Designing a minibinder against bacterial ribosomal protein uL23

The target was the bacterial large ribosomal subunit protein uL23: MAKQIIIKPVVSEKAELLSEDAQQYTFVVAKTANKIEVRNAVEARYGVTVDRVNTMVMPGKTKNRSTKSGIIRGRVPAFKKAVVTLIEGDTIDLYNEL

The starting minibinder was: SRKLRRFIRRLVRRAAREFNLSRREERELEREIMRAIDELEEDDDAAFEVAAAFFEVLARIVGNEDSEEVIVRVGWSYLEILTFLENQ

Predicted complex (target, then binder):
Amino acid sequence: MAKQIIIKPVVSEKAELLSEDAQQYTFVVAKTANKIEVRNAVEARYGVTVDRVNTMVMPGKTKNRSTKSGIIRGRVPAFKKAVVTLIEGDTIDLYNEL
Amino acid sequence: SRKLRRFIRRLVRRAAREFNLSRREERELEREIMRAIDELEEDDDAAFEVAAAFFEVLARIVGNEDSEEVIVRVGWSYLEILTFLENQ
Repeated sequence: MAKQIIIKPVVSEKAELLSEDAQQYTFVVAKTANKIEVRNAVEARYGVTVDRVNTMVMPGKTKNRSTKSGIIRGRVPAFKKAVVTLIEGDTIDLYNEL
Repeated sequence: SRKLRRFIRRLVRRAAREFNLSRREERELEREIMRAIDELEEDDDAAFEVAAAFFEVLARIVGNEDSEEVIVRVGWSYLEILTFLENQ
């Protein structure tokens, strides 16, 4: 059984402009996902053809926070972002993913 | 701000649906994130503070800091918050 990966689309004004002009869509994906897995997941979920996948790992952050209760350590874990470029003419409707 | 708080409530509702949170758990998540917003200082990174509170509460509810589902949700939320603040 092929590994099922989690993808979550990022929707913003910048992302909307990229999709209209360059057929580019941004997703947060599982850290273990490679470009092939991302392509397959996007094509399967949205019925589109992917031209290119670029991935990057967003590093985690850790920072002490001062609160009324004292100092606590805040953390945002590392995660992976994928920018997916579709072939000309293909689009994804992201509003159903909100 | 009022716009930020409304945006955060939407994110919390989506997380509650995704993780099948009880009403009590959803209220706890919202409350802790709103507290993080209320405690922001002038130089604080608001997106980090909100996302860190999001992670802290979700990881505790799920019982696993290494949950892929929690990590992806928090990473997604972090980017959405950054984008929201950038567009204000």

Nothing here was measured experimentally; all structures and binding effects are computational predictions.

Trial 1. We begin with F55→I in binder helix 3, where the phenylalanine lay against target R75 and P77. The predicted effect was strongly negative, and no reliable binding pose emerged. A flat ring may cover arginine and proline better than a branched side chain can.

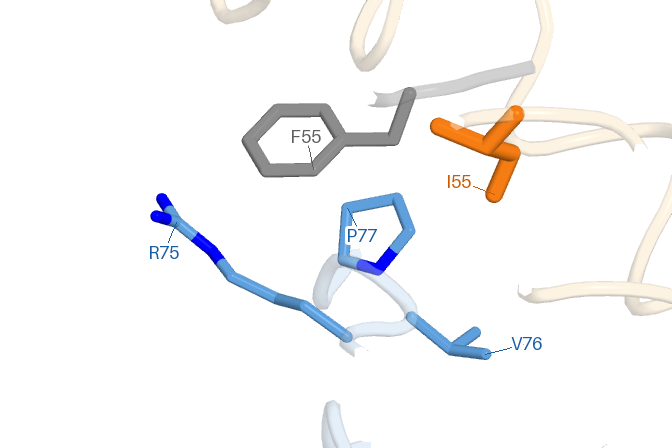
F55→I beside target R75, V76 and P77, with the old side chain gray, the new one orange and target residues blue. In every panel, a dashed line is a polar contact in that particular model; the description keeps to bonds found in a majority of the models.

Trial 2. Still on the starting template, F48→E replaced a helix 3 ring that touched target K61–K63 and G74–V76. It ranked far worse, with its placement uncertain. Despite the nearby positive charges, this site probably needed broad nonpolar packing more than an acid.

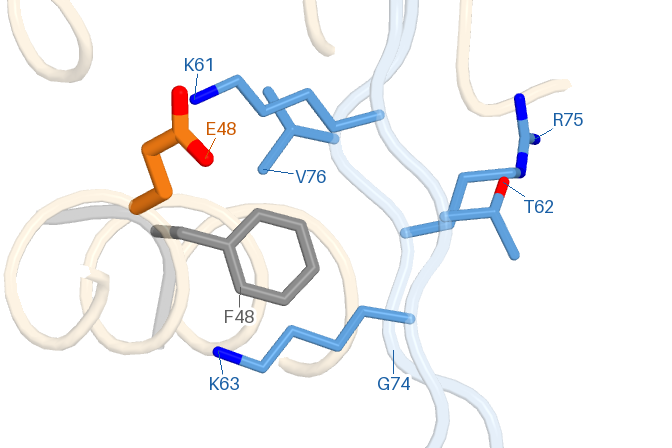
F48→E, laid onto the template's pose, with target K61–K63 and G74–V76.

Trial 3. A52→G removed a helix 3 methyl group resting on target G74 and R75. This was computed to be highly unfavorable and gave no dependable complex. Glycine may have both left a gap and loosened the helix.

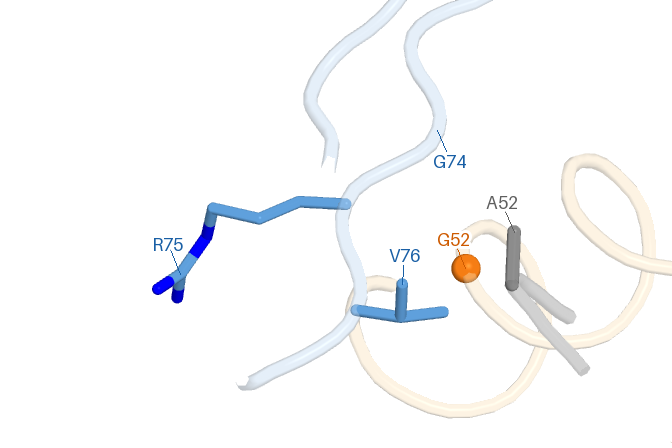
A52→G near target G74, R75 and V76.

Trial 4. In helix 4, E80→Q neutralized a glutamate that only grazed target P9 and V10. The design ranked better and became the template. Q80 settled against target V10, plausibly because an amide is easier than a charge to bury beside valine.

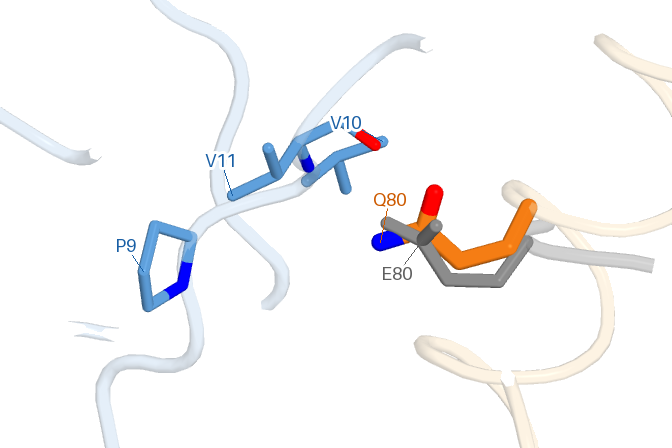
E80→Q with target P9, V10 and V11.

Trial 5. Next came E18→R, A52→L and E65→Y together. Binder E18, in helix 1, made a salt bridge and backbone hydrogen bond with target K8 but sat near the like-charged target E97. Binder A52 touched target G74, and the binder's loop residue E65 paired with target R75. The predicted effect was sharply negative, leaving the pose unresolved. Lost salt bridges or crowding could each have contributed.

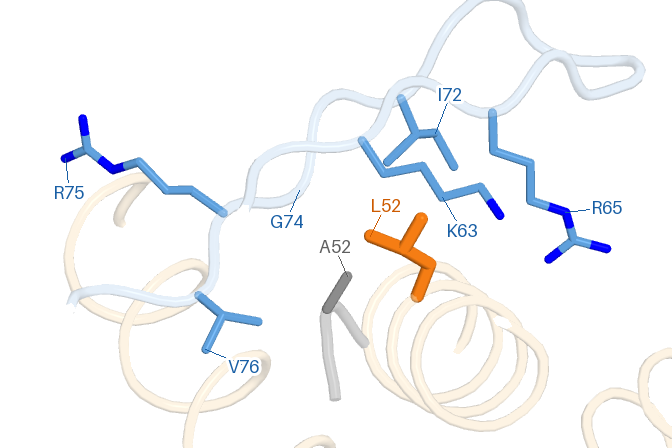
A52→L among target K63, R65, I72, G74, R75 and V76.

Trial 6. W76→F shrank a helix 4 ring that contacted target K8, V10 and V28 and hydrogen-bonded to the backbone of target P9. It ranked much worse and could not be placed with confidence. Phenylalanine offers less surface and no hydrogen-bond donor, which may have mattered in this template.

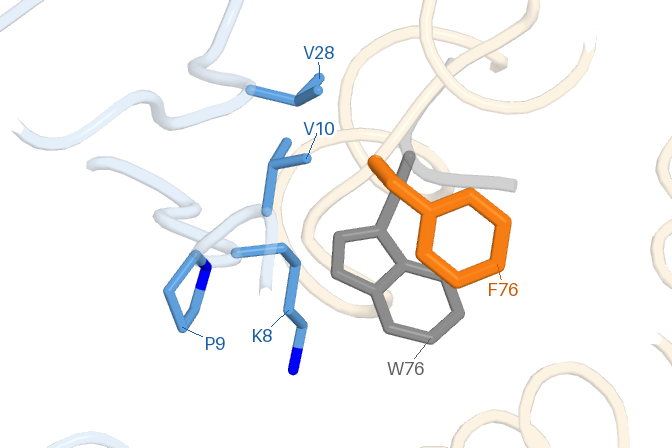
W76→F, laid onto the template's pose, with target K8, P9, V10 and V28.

Trial 7. A52→L was then tested alone, enlarging the alanine against target G74. The substitution was computed to be very unfavorable. Leucine reached target R65, G74 and R75, but binder F48 lost its hold on the latter two. Since glycine also ranked far worse, the space seemed suited to just a methyl group.

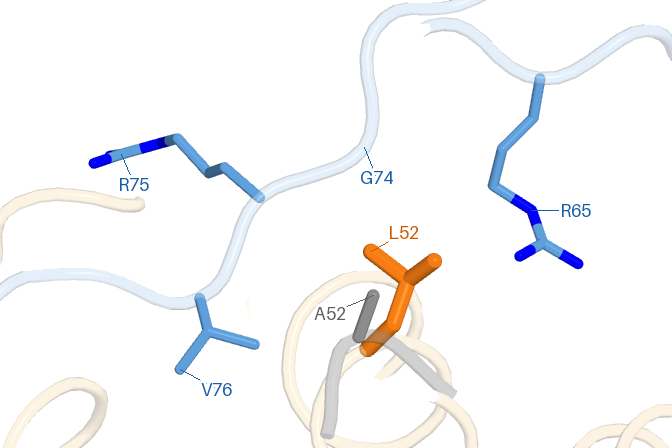
A52→L with target R65, G74, R75 and V76.

Trial 8. Here F55→Y was combined with E68→R and L79→T in helix 4. Binder F55 had touched target R75 and P77, binder E68 target A30, and binder L79 target V10, F79 and K81. The combination ranked far worse, without a trustworthy pose. Threonine may have stripped away useful nonpolar contact, although no substitution was isolated.

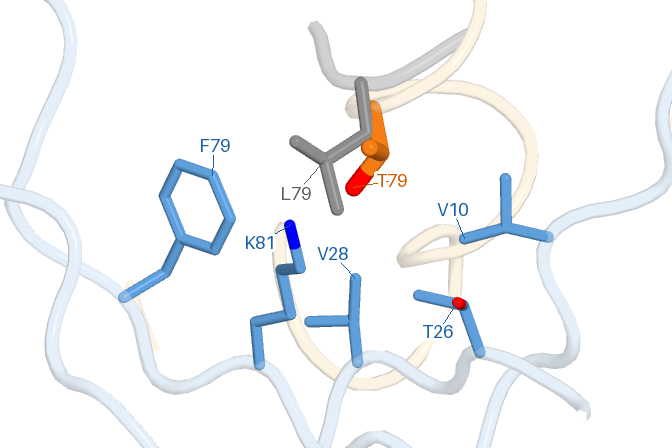
L79→T, laid onto the template's pose, with target V10, T26, V28, F79 and K81.

Trial 9. E18→D shortened the binder acid that bonded to target K8 and lay near target E97. The predicted effect was positive, and this became the template. D18 only brushed K8, while binder W76 gained target L98; binder V72 left K8, and binder R14 came near its like charge. Relieved repulsion from E97 might explain the gain, but the contacts were mixed.

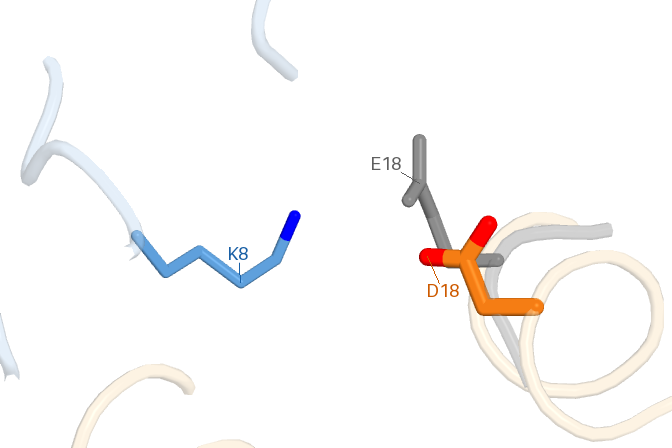
E18→D near target K8, with the old binder laid onto the new pose.

Trial 10. W76→F returned on this template, where the tryptophan touched target K8, V10, V28 and L98 and bonded to the P9 backbone. The ranking was essentially unchanged, so tryptophan stayed. F76 contacted target K8, P9 and V28, while binder D18 gained a salt bridge to K8 and binder R73 lost contact with it. That bridge may have compensated; the cost of this substitution apparently depended on its surroundings.

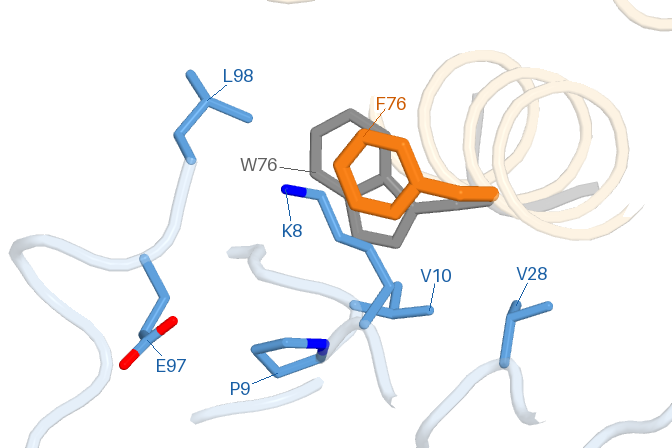
W76→F with target K8, P9, V10, V28, E97 and L98.

Trial 11. F7→L altered a helix 1 residue that scarcely reached target L98. It was computed to be unfavorable. Leucine made no lasting target contact. Binder R14 and A51 picked up target L98 and V76, respectively, but binder R73 left target K8 and binder Y78 lost its hydrogen bond to target K61. The effect was probably indirect, perhaps through the binder's own packing.

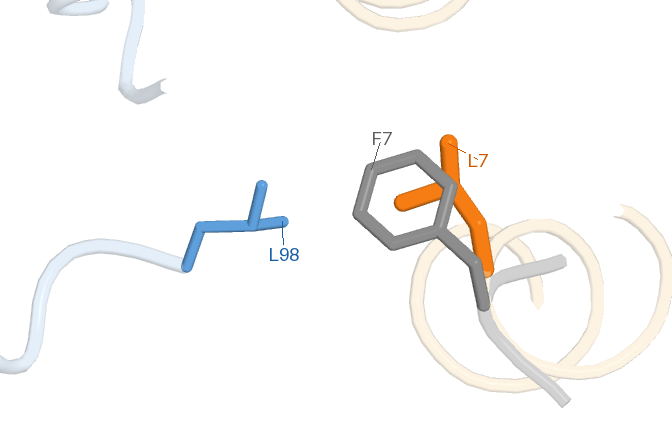
F7→L near target L98.

Trial 12. A51→M in helix 3 accompanied G75→Y and E86→Y in helix 4. All had light contacts: binder A51 with target V76, binder G75 with target V28 and F79, and binder E86 with target K14. The predicted effect was heavily negative, and no convincing pose formed. Light contact need not mean spare room, and any of these larger side chains might have obstructed the fit.

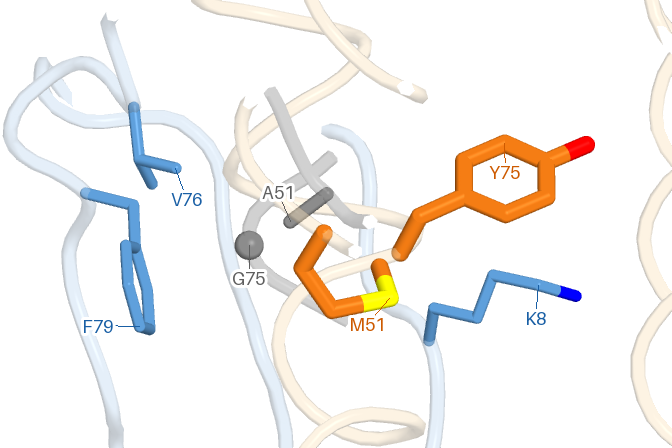
G75→Y and A51→M, laid onto the template's pose, with target K8, V76 and F79.

Trial 13. F48→L put an aliphatic side chain in place of the ring spanning target K61–K63 and G74–V76. The variant ranked worse. Leucine kept only target K61 and V76, and binder D45 lost its salt bridge to K61, although binder R14 gained target L98. Nonpolar character alone seemed insufficient without the ring's breadth.

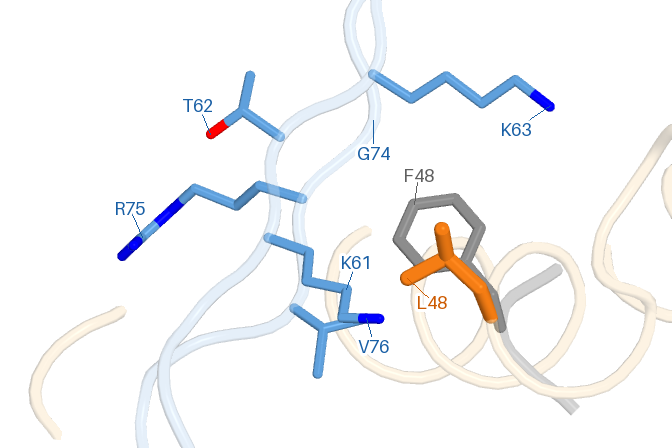
F48→L with target K61–K63 and G74–V76.

Trial 14. This trial joined R14→V in helix 1, N64→D in a loop and R73→M in helix 4. Both binder arginines lay near the positive target K8; R14 also hydrogen-bonded to the backbone of target E97 and L98, while R73 leaned on K8. Binder N64 had no stable target contact. The set was computed to be favorable and became the template. V14 met target L98, M73 kept contact with K8, and D64 stayed clear of the target. Binder D18 formed a salt bridge with K8 and binder A51 gained target V76, though binder R17 now approached K8. Less positive charge around that lysine plausibly helped, but no single substitution could be credited.

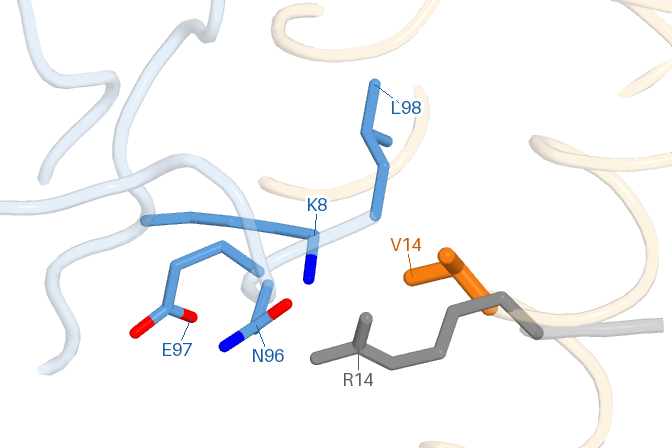
R14→V with target K8, N96, E97 and L98.

Trial 15. V14→W enlarged the binder residue resting on target L98. The predicted effect was negative. Tryptophan reached target K8, E97 and L98, and binder R17 was no longer near K8, but binder W76 lost target L98 and binder T83 lost target S12. The bulk may have displaced helix 4 contacts.

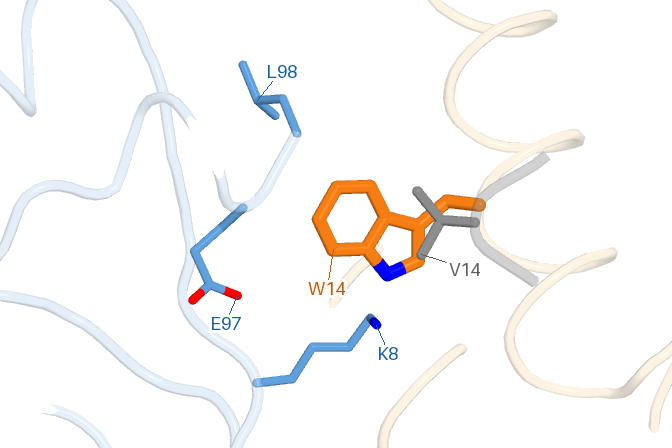
V14→W with target K8, E97 and L98.

Trial 16. A51→W and F55→L were made with N87→Y in helix 4. Binder A51 had touched target V76, binder F55 target R75 and P77, and binder N87 target K14, with a hydrogen bond to target S12. The design ranked far worse. W51 reached target K61, V76 and F79, L55 exchanged target R75 for V76, and Y87 touched target E13 and K14 without the hydrogen bond. Binder V72 gained target V29, but binder F48 lost target T62, G74 and R75. Disturbed helix 3 packing was a plausible cause, though the substitutions were not separated.

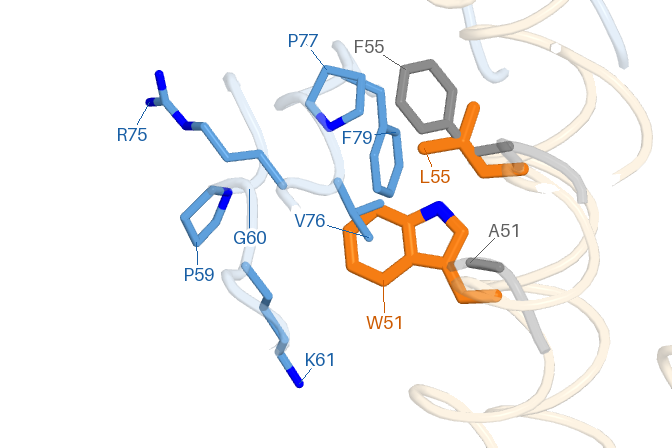
A51→W and F55→L with target P59–K61, R75–P77 and F79.

The best design came from trial 14 and carried R14→V, E18→D, N64→D, R73→M and E80→Q. It ranked far better than the start, with a confidently predicted interface.

Its sequence was: SRKLRRFIRRLVRVAARDFNLSRREERELEREIMRAIDELEEDDDAAFEVAAAFFEVLARIVGDEDSEEVIVMVGWSYLQILTFLENQ

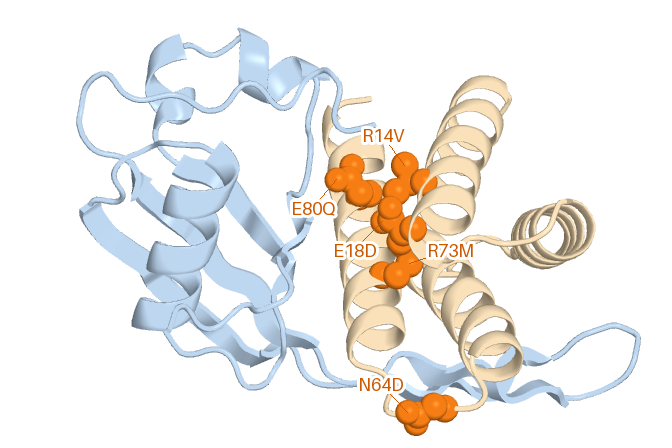
The final complex, with the target pale blue, the binder pale orange and side chains differing from the start as orange spheres.

So what does uL23 want? The predictions favored phenylalanines at binder positions 48 and 55, covering target K61–K63 and G74–P77, with alanine at 52 between them. Binder acids D45, E49 and E65 paired with target K61, R65 and R75, although their individual value was not tested. Along helix 4, the models favored an aromatic at 76, most safely tryptophan, and neutral glutamine at 80 against target V10; binder L79 added nonpolar contact. Around target K8 and L98, they favored a short acid at binder position 18 and, as part of a combined change, valine at 14 and methionine at 73.

The predictions argued against replacing the helix 3 phenylalanines, shrinking binder F7, changing the size of binder A52 and, more tentatively, crowding target K8 with positive charge. Added bulk deserved particular caution, since its new contacts repeatedly came at the expense of existing ones.